A helical minibinder against Typhavirus polyketide cyclase

The target is a polyketide cyclase from Typhavirus, with the sequence: MTTDNEIKGTFDAPGTTIWATIRADQLVPGDNMALITEWGRMVVEEAYLVTRRNRVLVIGELTDHHAAGQRDYVSVKADDQVGIFYTITEGNGWSREAPGEWTYSDAWGVLALVTGGTTGTSWEYRVVDPDHPGGNPLATGLHARLPEAQRAVMSALEQLKANRQDRS

The starting design is a minibinder of 63 residues: MSLSDDKFAKLLDLLESTSDPEERKEIIKEIKEQLEESLENGEISAEVFLDIMDIVEEIKKKQ

Predicted starting complex, target first:
Amino acid sequence: MTTDNEIKGTFDAPGTTIWATIRADQLVPGDNMALITEWGRMVVEEAYLVTRRNRVLVIGELTDHHAAGQRDYVSVKADDQVGIFYTITEGNGWSREAPGEWTYSDAWGVLALVTGGTTGTSWEYRVVDPDHPGGNPLATGLHARLPEAQRAVMSALEQLKANRQDRS
Amino acid sequence: MSLSDDKFAKLLDLLESTSDPEERKEIIKEIKEQLEESLENGEISAEVFLDIMDIVEEIKKKQ
């Protein structure tokens, strides 16, 4: 079983399914979650933390299941580990350099890096300062999920692009 | 909350009094649909949702 946010599985193939283990209280809409008591998956539509009961009420659409397409619910302890799945498509600027190491590049070079710890810690993104590539990043942050870190890179690059246009 | 309590009490009573497996499945489906609607509309909390489903599970164990 993988640790929190660590990527395990086949890399570099288009359409490759990658899965991670996260705490249930970190589930968000859009997550593709492995069901706990039966075979199948659920695309999370809503996740409600019920603090008094230490549980998360998850509502979503069943997939890879005999009742696929139906909306259902699961309840899970908030601090239990749950499996989530996502598909990484090589291209569109993203490349996997190693387990836990991703780059975003254009024709001119690497624009950003996203790295994950081997112990299942957070994913760190760093937007490269082209004037100081080994120095302080132009933007950085920590996220529980690889796609969150990737989206943060894209948002930061868009903001930096907008700032340059405003100065022009 | 009293209107929500009344309708769920009736559905839970119906479930408890029904022995046919296919009818029980339809009643449980109706309970889930009503719970989802009530939660979405803000008429119940997620905690009440779970409380009612705990009762459904207890009824299933008795059958």

The site lies mostly on the target's strands, where Y48, V50, L57, I59 and Y73 offer nonpolar surface alongside the charged E46, R71 and D72 and the polar S75. A helical segment adds the basic R52 and R53. All structures and binding effects described here are computed predictions, and none has been measured in an experiment.

The binder meets this site with its second and third helices. On the second, K32 and E36 form salt bridges with target D72 and R71, respectively, L39 rests against target Y48, and E40 lies near target E46. On the third, A46, F49, L50 and M53 cover nonpolar surface, while E47 pairs with target R52, and D51 and D54 with target R53. Each variant is made from the best design so far, called the baseline, and is compared with it.

With F49L, in the binder's third helix, the modelled interface deteriorates. The original phenylalanine lies against target L57 and Y73, whereas the leucine variant cannot be placed on the target with confidence. Leucine is also hydrophobic, which suggests that the size or flat shape of the ring matters here. F49 stays.

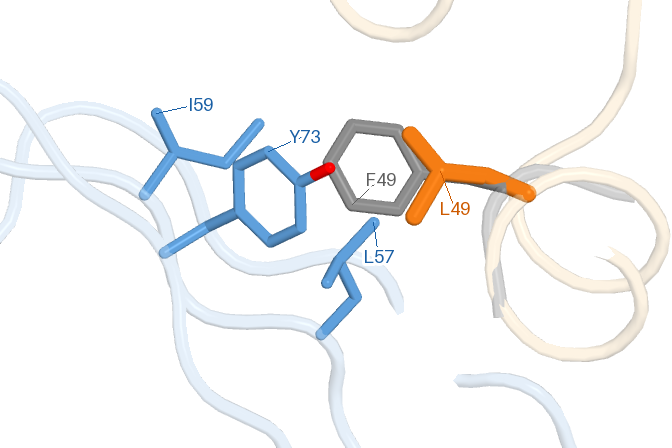
The binder change F49L is shown with the old side chain in gray, the new one in orange, and target L57, I59 and Y73 in blue. In every panel, a dashed line is a polar contact in that particular model; the discussion ignores those that don't recur across predictions.

E40R reverses a charge on the second helix and is expected to enhance affinity. The glutamate sits close to another acid, target E46, while the arginine finds no lasting partner in this model, so relief of repulsion is the likeliest explanation. Elsewhere, binder E47 settles against target R52, and binder K32 loses its contact with target Y73. E40R enters the baseline.

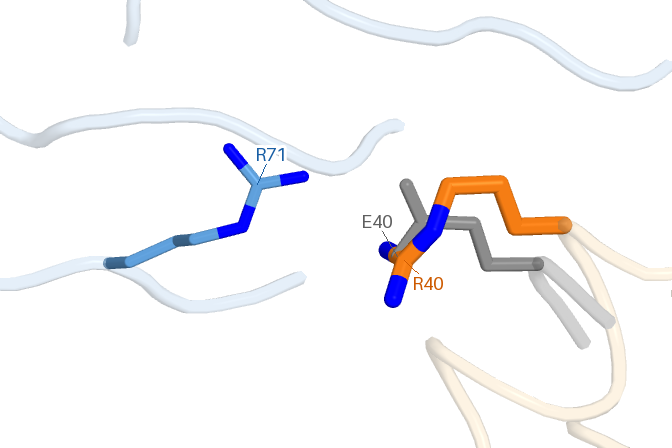
The binder change E40R is shown with target R71.

L50K, on the third helix, is expected to reduce affinity greatly. In the baseline, the leucine lies against target R53; with lysine, no reliable bound arrangement emerges. A positive charge is probably ill suited to a position between an arginine and the nonpolar face of the target's strands. The leucine is retained.

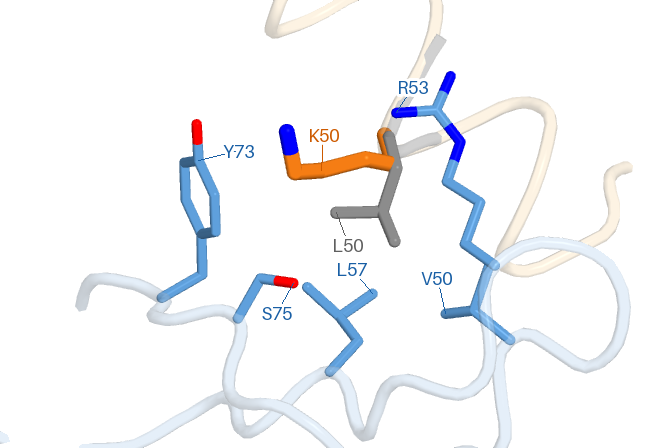
The binder change L50K is shown among target V50, R53, L57, Y73 and S75.

E47Q, on the same helix, leaves the modelled interface about as good as before. The glutamate touches target V50 and R52 and forms a salt bridge with the latter. Glutamine gives up the bridge but keeps the contact with target V50 and meets target R53. The charge pair apparently adds little that a neutral side chain of similar length cannot replace. The baseline keeps E47.

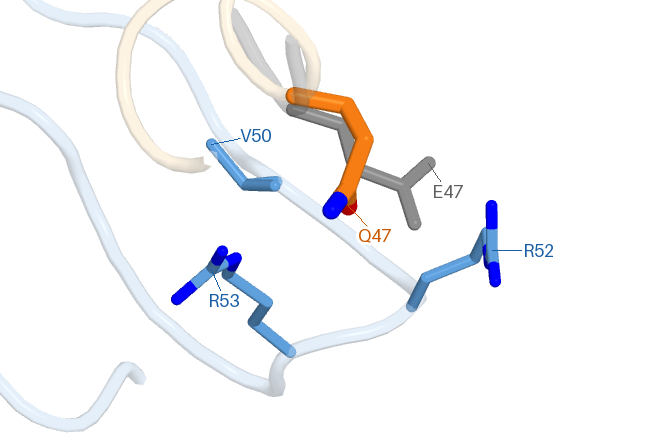
The binder change E47Q is shown beside target V50, R52 and R53.

With E36F, on the second helix, the modelled interface improves. In the baseline, the glutamate touches target I59 and pairs with target R71. Phenylalanine forfeits that salt bridge but spreads across target I59, R71, D72 and Y73. An aromatic ring can lie against both nonpolar side chains and the flat end of an arginine, and this broader packing plausibly outweighs the lost charge pair. F36 is carried forward with R40.

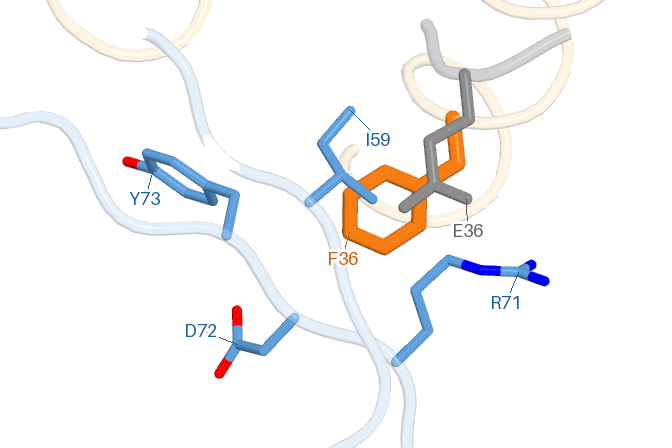
The binder change E36F is shown with target I59, R71, D72 and Y73.

When F49E is introduced, the modelled interface deteriorates sharply. The baseline phenylalanine now reaches target L57, I59 and Y73, of which glutamate retains only L57. The likely cost is both lost packing and a carboxylate drawn out of water toward a largely hydrophobic patch. The change is discarded.

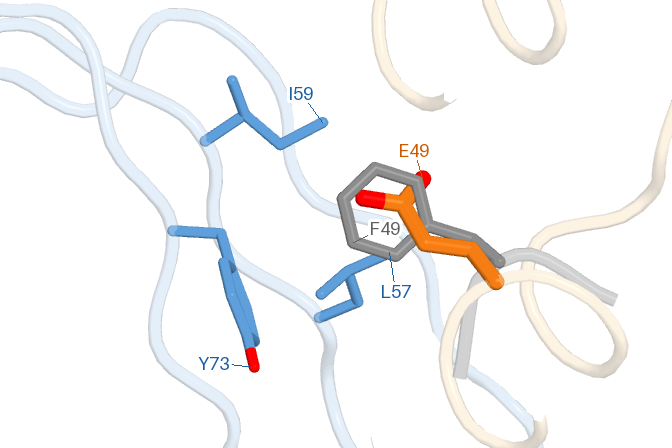
The binder change F49E is shown against target L57, I59 and Y73.

L39I on the second helix and A46G on the third are together expected to enhance affinity. Isoleucine rests on target Y48, just as leucine does. Alanine contacts target Y48 and L57, whereas glycine only grazes target V50 and L57. These contacts do not explain the gain. Removing a methyl group might let the helices seat differently, but neither change is tested alone, so neither can take the credit. Both join the baseline.

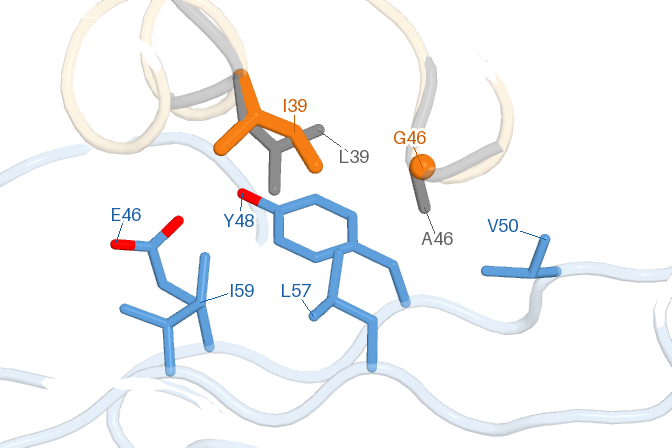
The binder changes L39I and A46G are shown with target E46, Y48, V50, L57 and I59, the old binder being laid onto the new pose.

Combining R40E with L50Q is expected to reduce affinity. In the current baseline, binder R40 forms a salt bridge with target E46, although it also lies near the positive target R71. Returning to glutamate puts acid beside acid again. At binder position 50, leucine contacts target V50 and R53, while glutamine contacts target R53 and L57 and makes a hydrogen bond to target S75. Renewed repulsion and a polar group on nonpolar surface could each contribute to the loss, and their effects cannot be separated. Neither change is kept.

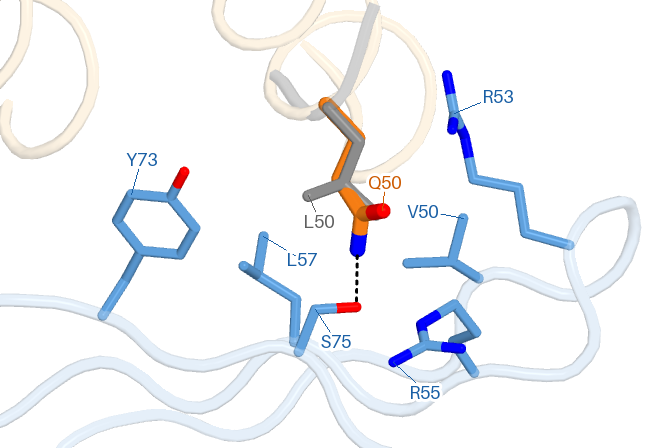
The binder change L50Q is shown among target V50, R53, R55, L57, Y73 and S75.

With I39P, the modelled interface deteriorates severely. Isoleucine sits against target Y48, but proline holds no persistent contact with the target. Proline also lacks the backbone hydrogen needed for helical hydrogen bonding, so it may distort the second helix, which carries binder F36 and R40. I39 remains.

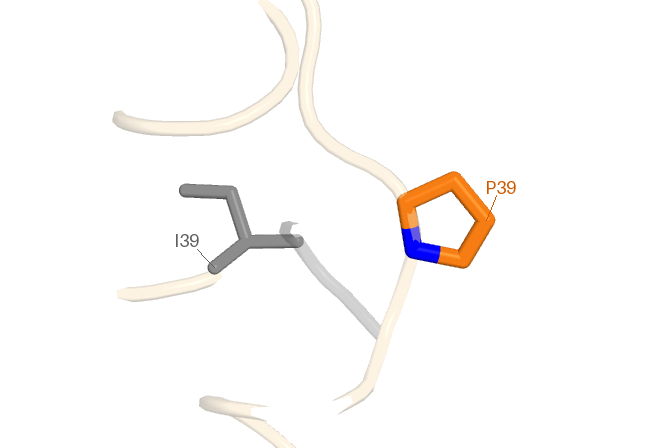
The binder change I39P is shown with the old binder superimposed on the new pose.

K62A, near the end of the third helix, leaves predicted affinity essentially unchanged. Neither lysine nor alanine engages the target consistently, as befits a position outside the interface. The baseline is unaltered.

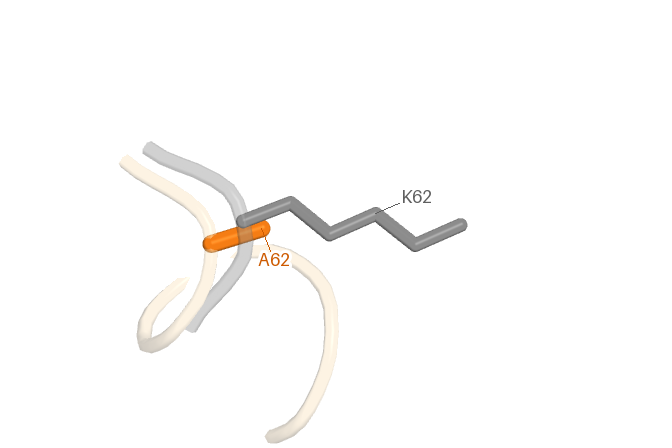
The binder change K62A is shown with no target residue close enough to be drawn.

K32N on the second helix, paired with F49I on the third, is expected to reduce affinity by a wide margin. In the baseline, the lysine forms a salt bridge with target D72 and the phenylalanine covers target L57, I59 and Y73. The variant's placement is too uncertain for new contacts to be assigned. Loss of the ring would fit the other results at position 49, but loss of the salt bridge may also count. Both original residues stay.

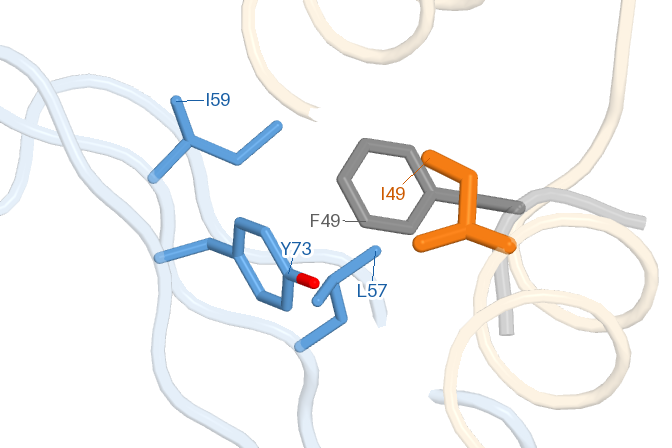
The binder change F49I is shown beside target L57, I59 and Y73.

With S2T, in the loop at the binder's amino terminus, the modelled interface holds steady. Threonine adds a methyl group to a small polar side chain, and neither residue has a stable target contact. S2 is retained.

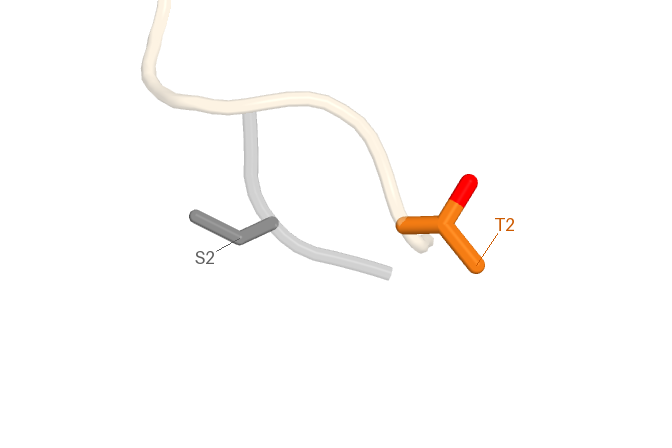
The binder change S2T is shown with the old binder overlaid on the new pose.

D6R in a loop and S17N in the first helix together make little difference to expected affinity. Neither position has a lasting contact with the target before or after the change. Even a charge reversal appears to be tolerated away from the binding face. The pair is not adopted.

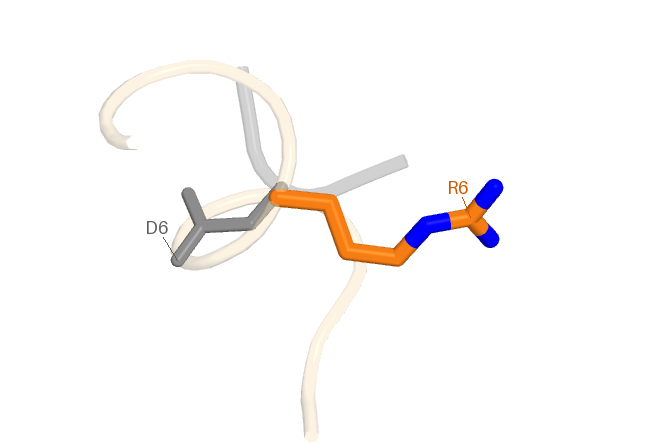
The binder change D6R is shown with no target residue within drawing range.

K10M in the first helix, combined with E47Q in the third, leaves the modelled interface on a par with the baseline. Binder position 10 has no regular target partner in either form. Binder E47 here lies against target V50 and R52 and accepts a hydrogen bond from the backbone of R52, while glutamine lies against target V50 and R53. As before, the two arrangements seem roughly interchangeable. The baseline stands.

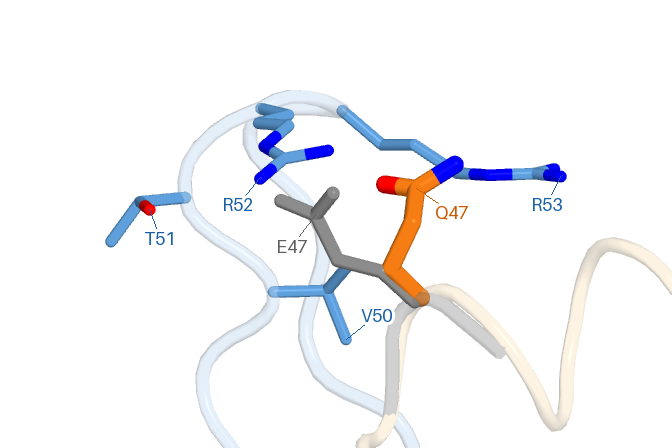
The binder change E47Q is shown with target V50, T51, R52 and R53.

L50W is expected to reduce affinity steeply. Tryptophan keeps the leucine's contacts with target V50 and R53 and extends to target R55, L57 and S75, but binder F49 loses its contact with target I59. The bulky indole may shift the third helix and disturb the fit of its neighbour, so that touching more of the target brings no benefit. L50 is kept.

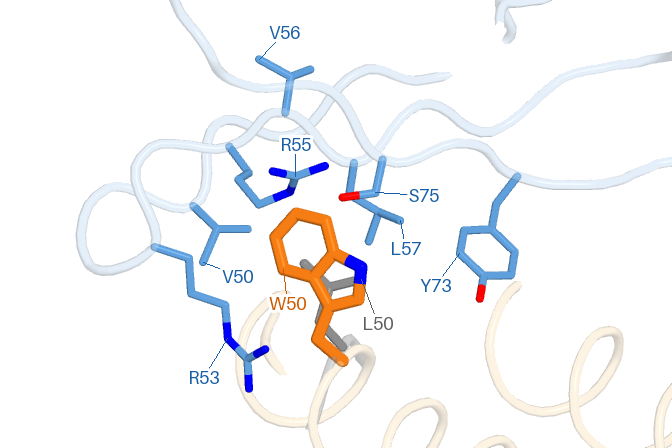
The binder change L50W is shown among target V50, R53, R55, V56, L57, Y73 and S75.

With F36T, the modelled interface deteriorates. Phenylalanine spans target I59, R71, D72 and Y73, whereas threonine only brushes I59 and R71. The short side chain probably cannot reach across this surface, which supports the idea that the ring contributes through packing. F36 stays.

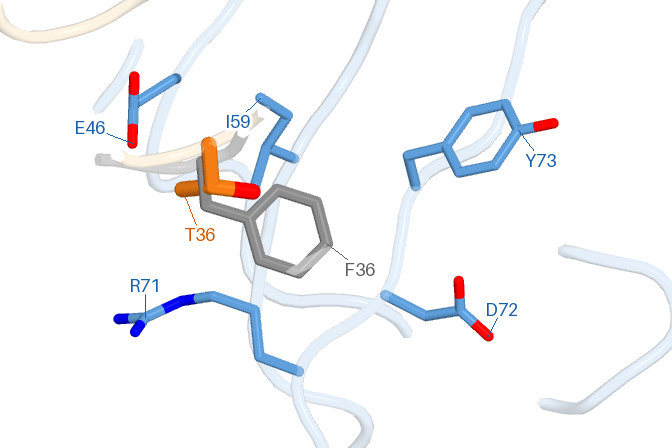
The binder change F36T is shown with target E46, I59, R71, D72 and Y73.

The best design overall carries E36F, L39I, E40R and A46G. Its modelled interface improves greatly on that of the starting design and is predicted with confidence. Its sequence is: MSLSDDKFAKLLDLLESTSDPEERKEIIKEIKEQLFESIRNGEISGEVFLDIMDIVEEIKKKQ

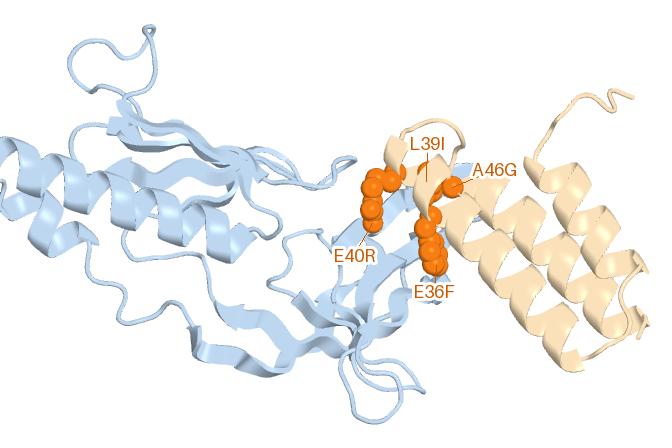
The whole final complex is shown with the target in pale blue, the binder in pale orange, and the side chains that differ from the start as orange spheres.

Against this target, the predictions favor a binder with phenylalanines at positions 36 and 49, both reaching target I59 and Y73, with F36 extending to target R71 and D72 and F49 to target L57. Position 50 does best with a medium-sized nonpolar side chain, leucine, against target V50 and R53. Isoleucine at 39, on target Y48, is favored in combination with glycine at 46. Binder M53 adds contact with target Y73, though it is never varied.

Around this core, the predictions favor complementary charge, most clearly arginine in place of an acid at position 40, near target E46. The best model also pairs binder K32 with target D72, and binder D51 and D54 with target R53, although the separate worth of these bridges is untested. Position 47 accepts glutamate or glutamine, and the changes made away from the interface have little effect. The models disfavor replacing either phenylalanine with a smaller side chain, placing an acid at 49, putting a positive charge or a bulky ring at 50, and introducing proline at 39.